Changing a helical minibinder against ArsD

Our target is the arsenite efflux transporter metallochaperone ArsD from Bacillota, possibly a single domain of it: MMKIEIYEPAMCCSTGVCGANVDKELLRISTIVDKLQGKGIDIERFNLSSTPSAFVNNAEVARLLVGGKQILPITLINGKVVKTAGYPTDLEINELIGE

Our starting design is a minibinder of 63 residues: NNLINLPLMLYAIGILPVIAGIIYRQKKRQAKHLSKKKRRRIIRKHLKEFFREAIKFLKQYLQ

Computed backbone of the complex, before any changes:
């Protein structure tokens, strides 16, 4: 059973559409996350300012935050870190889920 | 009712200030192009949300 977790920096909204501004990278990742969730894949996103408990409750993520510079976003698959300092690309995601 | 959560609460208390510092620096950098007044408002907004959620999280240990 695959579980994907994305720990994200503080942000106004996760979609990338916050007021008049559009963040294309956030829009891209939001679209991919919605698509995968529609397929029944267990994928969750955690925001540093709105869900800080998720960051504290994951010891590996907390360790990276304390020891690292600009380490977010962090992507984990089944509890193991697979990407830091950026969202995975569409290609990387397809490789990680075996498609 | 559960009185053995103290080590977990102390761990959380140690990490949460680090997170607050990260949020502060991140938003200060991202809002560098704005006036000082608007930059401080954005920082306060995100930190206020963070502290609200951190308090909720810590209350779980004090039930």
């Amino acid at each position: 059973m695959m579980k994907i977790e994305i720990y994200e920096p503080a942000m106004c909204c996760s979609t990338g559409v916050c007021g008049a501004n559009v963040d294309k990278e956030l829009l891209r990742i939001s679209t991919i996350v919605d698509k995968l969730q529609g397929k029944g894949i267990d994928i969750e996103r955690f925001n540093l300012s709105s869900t800080p408990s998720a960051f504290v409750n994951n010891a590996e993520v907390a360790r990276l935050l304390v020891g690292g510079k600009q380490i977010l976003p962090i992507t984990l698959i089944n509890g193991k870190v697979v990407k830091t300092a950026g969202y995975p690309t569409d290609l990387e995601i397809n490789e990680l889920i075996g498609e | 009712n559960n009185l053995i959560n103290l080590p977990l609460m102390l761990y959380a208390i140690g990490i949460l200030p680090v997170i607050a510092g990260i949020i502060y620096r991140q938003k200060k950098r991202q809002a560098k192009h704005l006036s000082k007044k608007k930059r401080r408002r954005i920082i306060r907004k995100h930190l206020k949300e963070f502290f609200r959620e951190a308090i909720k999280f810590l209350k779980q240990y004090l039930q």

The site runs from a target loop carrying P9, A10, M11 and C12, past L48, S49 and S50, to a helical surface with P52, V56, L65 and V66. The binder's first helix lies along the A10 loop and the nonpolar side chains, while its second mainly follows the target from S49 to N57.

Structures and binding effects here are all computed, not measured, and reflect how a structure prediction model rates the interface. Every change is in the binder, and each mutant is built on and compared with the reference, the best design so far.

1. We begin with H to W at position 46, and the mutant ranks far worse. In the reference, this second-helix histidine rests against target A10. With tryptophan there is no reliable predicted complex, so we can only infer that the double ring is too bulky beside the loop.

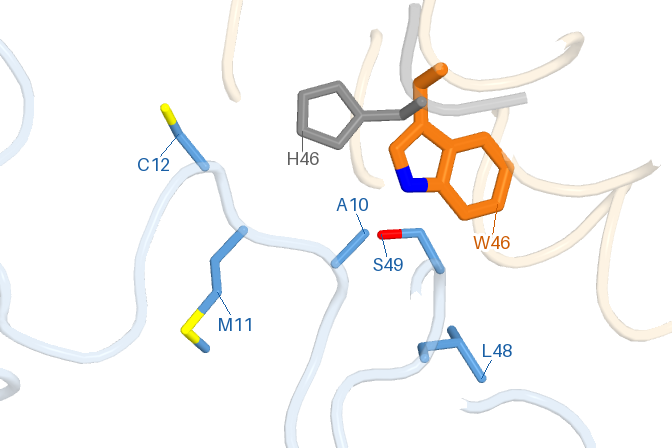
H to W at position 46, overlaid on the reference pose near target A10 and S49, with the old side chain gray, the new one orange and target residues blue. Throughout, dashed lines are the polar contacts of just the one model drawn; some don't hold up in repeat predictions, and the text doesn't count them.

2. With Q to A at position 26, predicted binding is sharply reduced. The glutamine, on the first helix, lies against target P9 and hydrogen bonds to the backbone of A10. Alanine has neither the reach nor the amide for that job, which may be why the model cannot place this mutant with confidence.

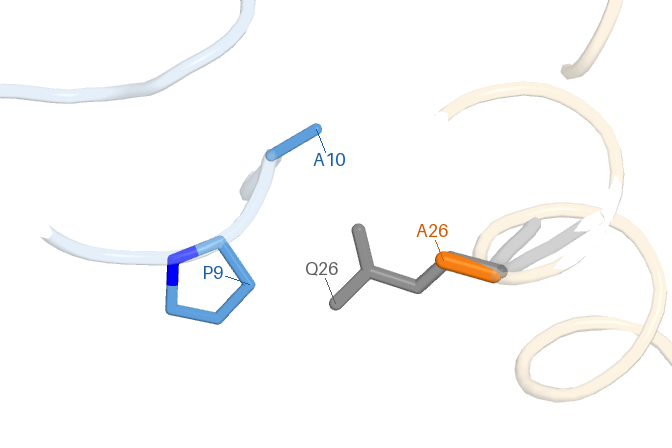
Q to A at position 26, overlaid on the reference pose beside target P9 and A10.

3. Now take Y to W at position 11, R to Y at position 29 and E to K at position 53. Together they rank much worse. The binder's Y11 touches target V56 and bonds to its backbone, R29 grazes target Q70, and E53 meets target S50 and P52. The mutant has no dependable pose, and we cannot separate the added bulk from the changes in charge.

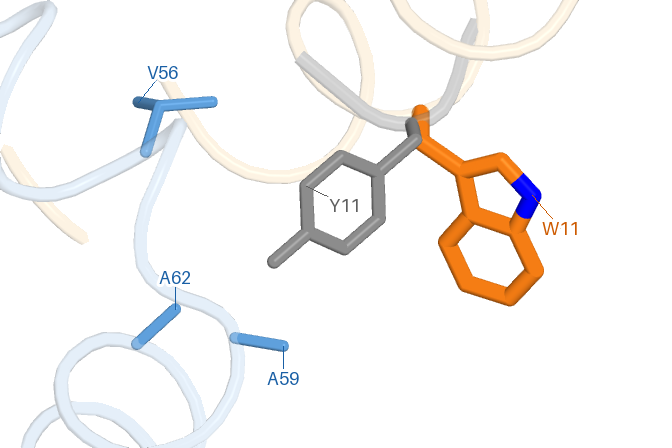
Y to W at position 11, overlaid on the reference pose near target V56, A59 and A62.

4. F to K at position 57 greatly reduces predicted binding. This phenylalanine on the second helix covers target S53, V56 and N57. A flexible, charged lysine is probably a poor substitute for a flat ring over that valine, and the binder's placement becomes uncertain.

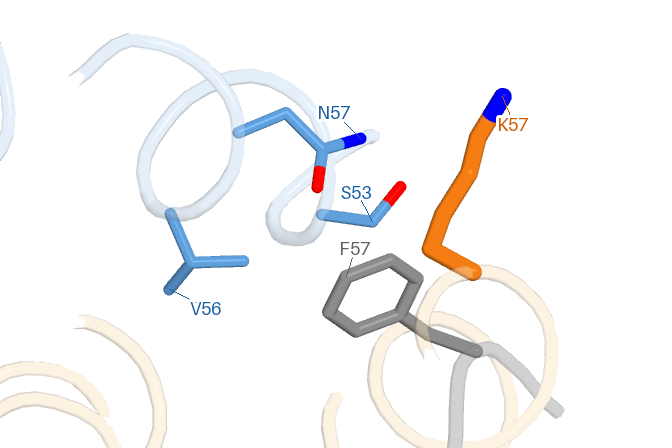
F to K at position 57, with target S53, V56 and N57.

5. The mutant with K to S at position 45 ranks worse. The lysine only brushes target C12, and serine makes no lasting contact. Elsewhere, binder V18 leaves target V66, binder K27 loses its bond to target A10, and binder F50 stops packing against target S49. So slight an original contact hardly explains this, though serine's weaker preference for helices could contribute.

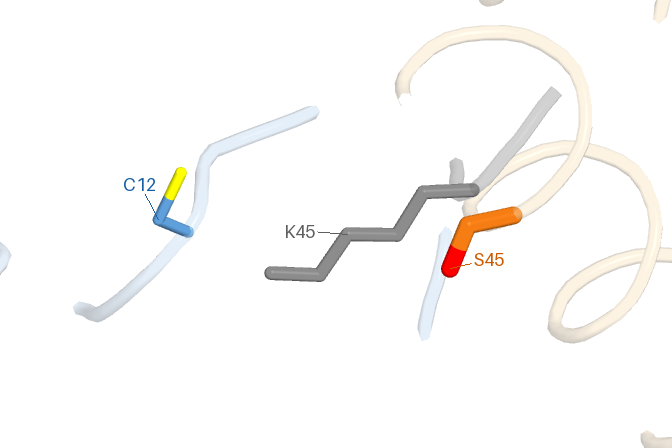
K to S at position 45, with target C12.

6. For L to V at position 16, the ranking is far worse. The leucine reaches from the first helix to target V56, whereas the mutant yields no trustworthy complex. Valine is also nonpolar, but it is shorter and branches next to the backbone, so shape seems to matter here.

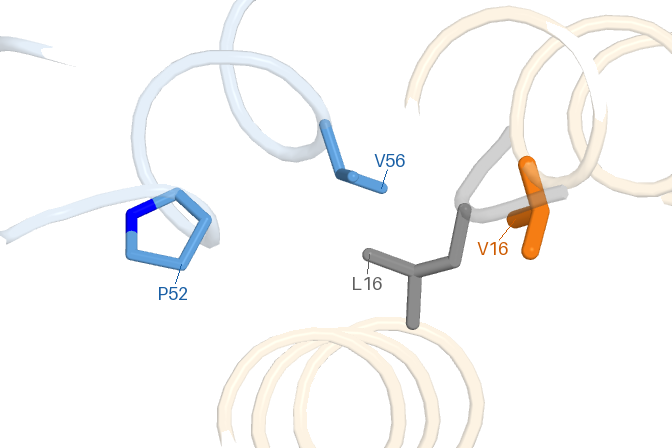
L to V at position 16, with target P52 and V56.

7. Next is F to Y at position 50, where predicted binding is reduced. The ring stays against target P52, but both the packing on target S49 and the backbone-to-backbone hydrogen bond with it disappear. Binder I15 picks up target V66, without making up the difference. The added hydroxyl may be nudging the second helix out of place.

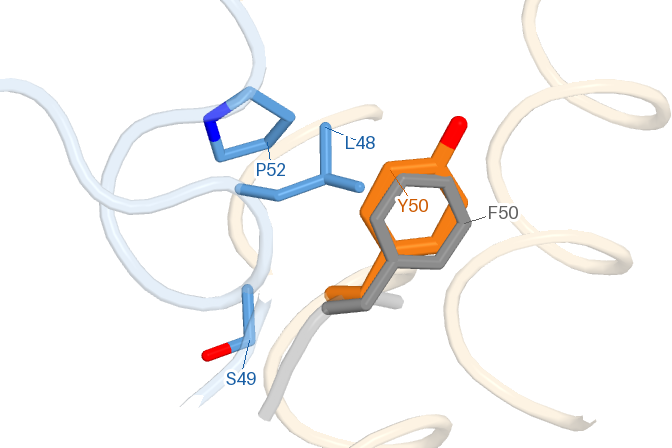
F to Y at position 50, with target L48, S49 and P52.

8. I to A at position 19 ranks much worse. The isoleucine sits midway along the first helix, against target L48, and without it the model finds no convincing arrangement. A lone methyl group would likely leave a gap in the nonpolar center of the interface.

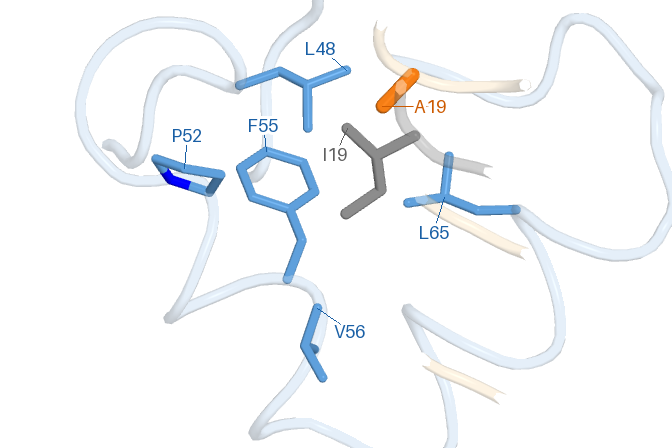
I to A at position 19, with target L48, P52, F55, V56 and L65.

9. With K to M at position 27, predicted binding is greatly improved. The lysine touches target A10 and bonds to its backbone. Methionine gives up that bond but lies along target A10, M11 and C12. A turn further on, binder Q30 now packs against target C12 and hydrogen bonds to the backbones of A10 and C12, although binder F50 loses its packing on target S49. An uncharged, flexible chain appears to suit this largely nonpolar loop while letting the glutamine supply the hydrogen bonds. This mutant becomes the reference.

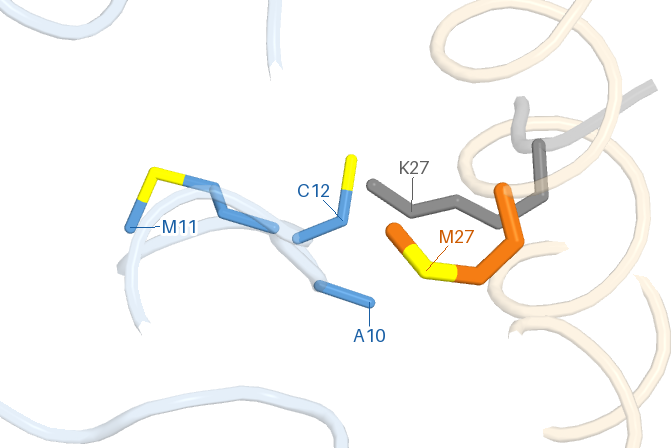
K to M at position 27, with target A10, M11 and C12.

10. I to Q at position 22 leaves predicted binding essentially unchanged. The isoleucine bridges target L48 and L65. Glutamine lets go of L48, but stays on L65 and bonds to its backbone, while binder I19 gains target P52. It looks like an even trade, and we keep the isoleucine.

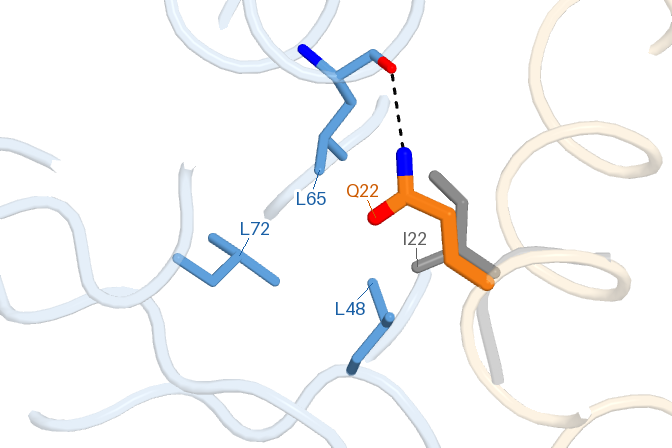
I to Q at position 22, with target L48, L65 and L72.

11. L to M at position 16 ranks worse. Both side chains touch target V56, but in the mutant, binder Y11 no longer bonds to that valine's backbone. Recalling the earlier valine at position 16, we can infer that leucine fits better than either a shorter side chain or a longer, more flexible one.

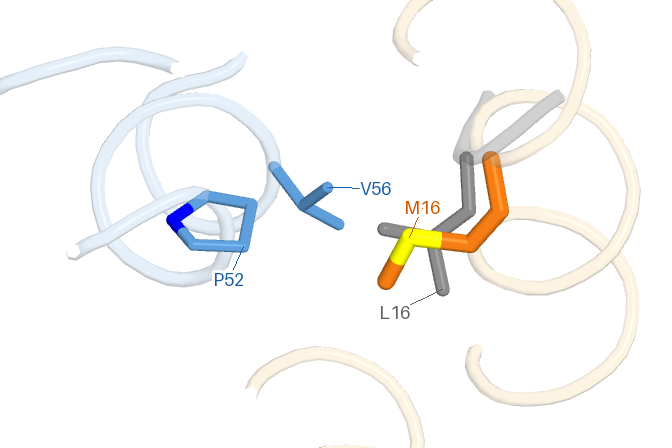
L to M at position 16, with target P52 and V56.

12. Predicted binding is reduced by Q to Y at position 26. Tyrosine preserves the contact with target P9, but its hydrogen bond goes to the backbone of target L72 instead of A10. Neither alanine nor tyrosine matches glutamine here, which suggests that the link to A10 is the useful one.

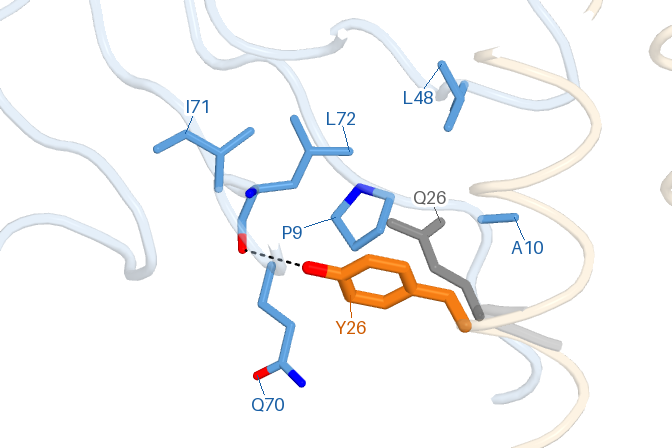
Q to Y at position 26, with target P9, A10 and L72.

13. Here we combine Y to P at position 11, H to N at position 46 and K to R at position 48, and the result ranks worse. Proline loses the tyrosine's hold on target V56. The histidine, which by now touches target C12 and S49, gives way to an asparagine that leaves C12 but touches and bonds to S49. Position 48 has no stable contact either way. Binder I42 gains target C12, and binder V18 loses target V66. Proline in a helix is a natural suspect, but its effect is not isolated.

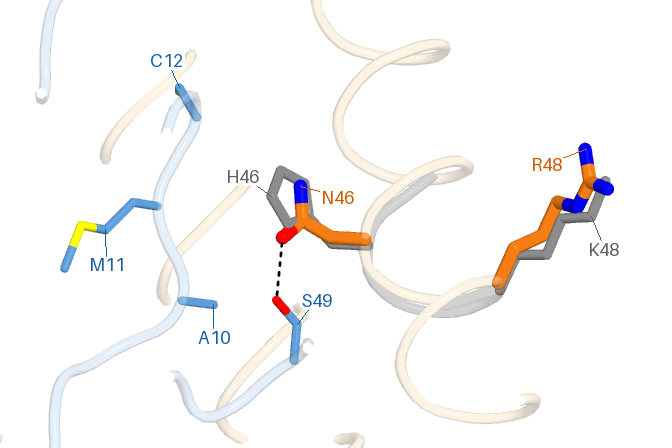
H to N at position 46 and K to R at position 48, with target A10, M11, C12 and S49.

14. I to M at position 23 ranks about level with the reference. Methionine covers the same target residues, A10, L48 and S49. Around it, the first helix gains contacts with target L65 and V66, while binder Y11 loses its bond to target V56, I22 leaves target L48 and Q26 leaves target P9. The gains and losses seem to cancel, and isoleucine stays.

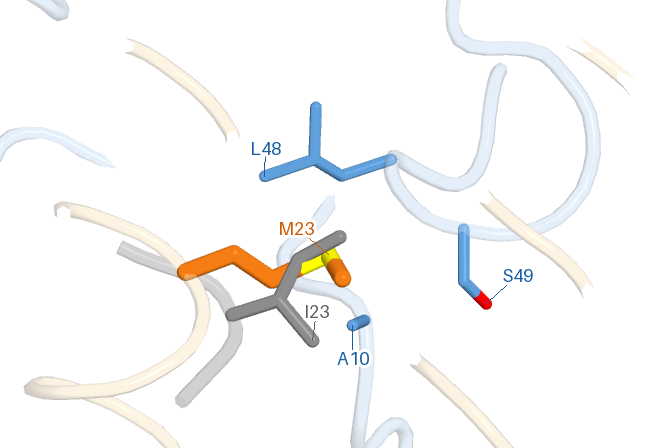
I to M at position 23, with target A10, L48 and S49.

15. Consider I to M at position 22, E to I at position 53 and A to L at position 54: predicted binding is strongly reduced. In the reference, binder I22 spans target L48 and L65, E53 rests on target P52, and A54 just reaches that proline. The mutant cannot be positioned reliably. Crowding around P52 is plausible, but any of the changes could be responsible.

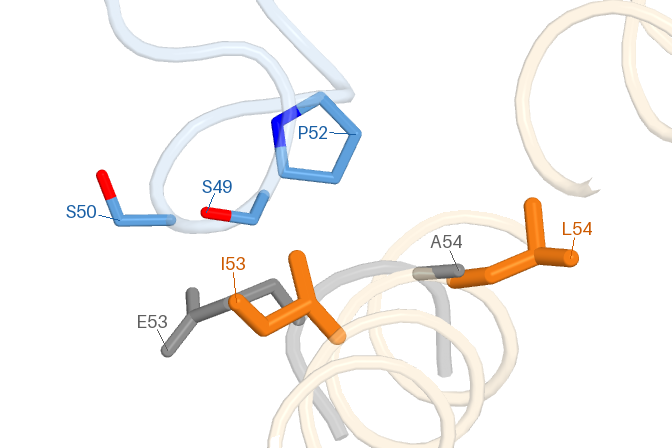
E to I at position 53 and A to L at position 54, with target S49, S50 and P52.

16. Now we make L to K at position 8, Y to R at position 11 and K to R at position 48, and predicted binding is improved. Arginine at 11 retains the hydrogen bond to the backbone of target V56 without the tyrosine's packing, so the ring seems dispensable in this combination. Positions 8 and 48 make no persistent target contact before or after. The contacts do not explain the gain, and no single change can take the credit. All three go forward into the new reference.

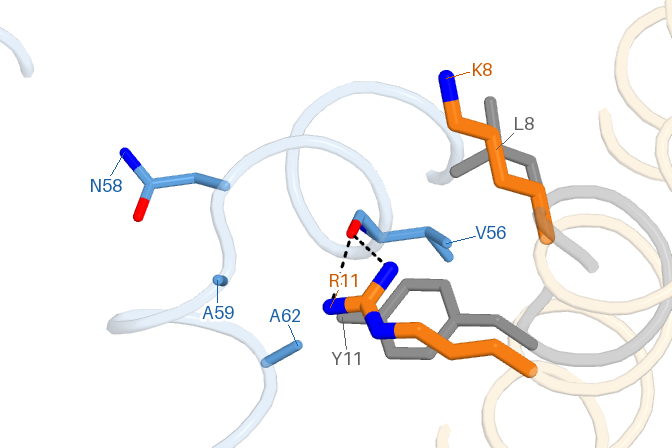
Y to R at position 11 and L to K at position 8, with target V56, N58, A59 and A62.

17. A mutant with I to L at position 22, Q to M at position 30 and E to D at position 49 ranks far worse. Leucine keeps target L48 but not L65. Methionine touches target M11, giving up the glutamine's packing on C12 and its bonds to the A10 and C12 backbones. The shorter aspartate only skims target S49, where glutamate lies against S49 and S50. Binder L16 also leaves target V56, while I15 gains target A62. With losses in so many places, we cannot single out a cause.

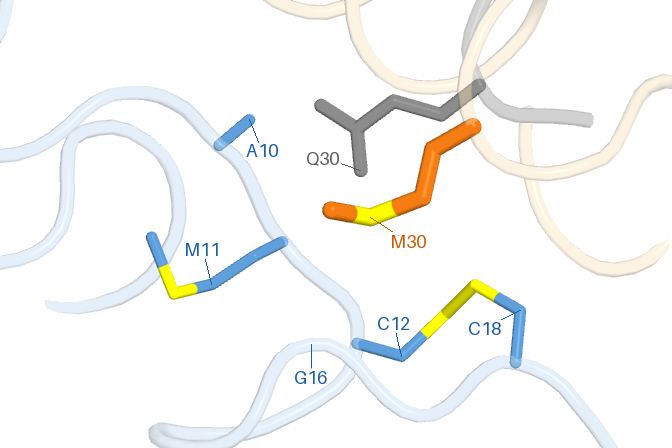
Q to M at position 30, with target A10, M11 and C12.

18. E to R at position 53 reduces predicted binding by a wide margin. Arginine keeps the contact with target P52, adds S50, and bonds to the backbones of S49 and S50, while binder Q26 gains packing on target A10. But binder R11 loses its bond to target V56, I15 leaves that same valine, and E49 comes off target S49. The longer, oppositely charged side chain may buy its local bonds by displacing the binder elsewhere.

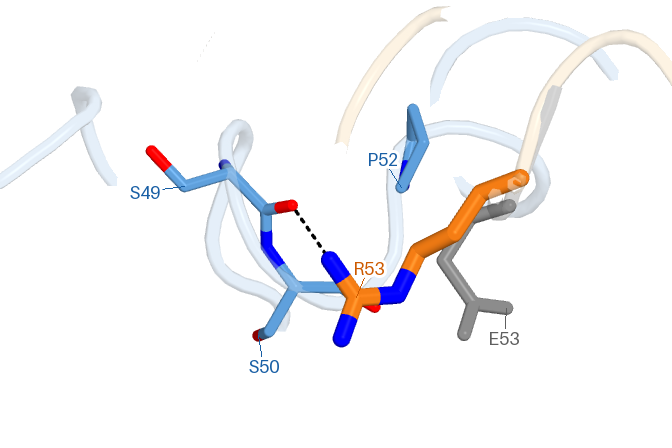
E to R at position 53, with target S49, S50 and P52.

19. I to E at position 15, V to W at position 18 and E to K at position 53 together rank much worse. The original residues touch target V56, V66 and P52, respectively, and the mutant has no credible pose. It puts a charge beside one valine and a large ring beside another, and again reverses the charge at 53. Each could hurt, but their effects are entangled.

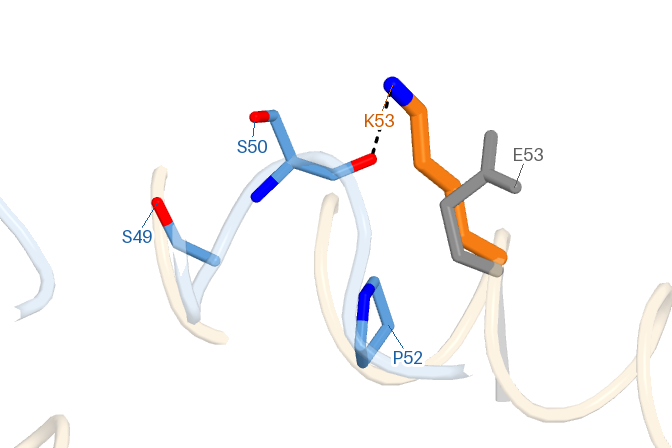
E to K at position 53, with target S49, S50 and P52.

The best design overall is mutant 16, which carries K8, R11, M27 and R48. It ranks far better than the start, and its interface is predicted with confidence.

Its sequence is: NNLINLPKMLRAIGILPVIAGIIYRQMKRQAKHLSKKKRRRIIRKHLREFFREAIKFLKQYLQ

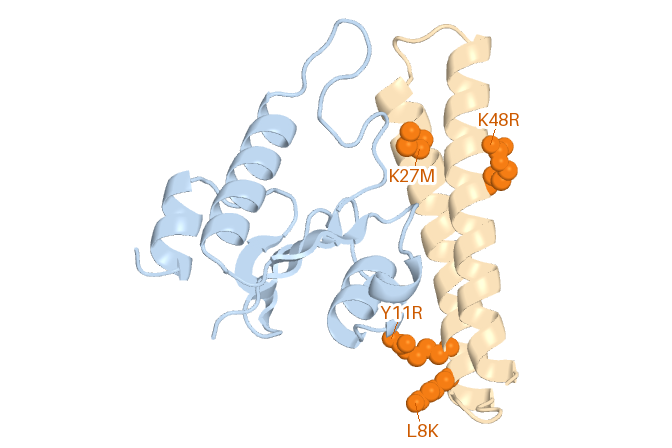
The whole final complex, with the target pale blue, the binder pale orange and the side chains that differ from the start as orange spheres.

So what does this target want? At its A10 loop, the predictions favor nonpolar cover flanked by hydrogen bonds to the backbone. Binder M27, the clearest single gain, provides the cover, and Q26 and Q30 provide the bonds. Binder I42 and H46 meet the same loop from the second helix.

Across target L48, V56, L65 and V66, they favor well-fitted aliphatic side chains: binder I15, L16, V18, I19, I22 and I23, with R11 bonding to the target's V56 backbone. Leucine at 16 and a full-sized side chain at 19 look important, whereas 22 accepts glutamine and 23 accepts methionine. On the second helix, the predictions favor phenylalanine at 50 against target P52 and at 57 over target V56, with the glutamates at 49 and 53 retained.

They argue against trimming positions 16, 19 or 26, and against tryptophan at 46, serine at 45, tyrosine at 26 or 50, and lysine at 57. Every mutant that replaces binder E53 ranks far worse, although only arginine is tried alone. That arginine also shows that a new hydrogen bond need not improve predicted binding, so judge each change by what happens across the whole interface.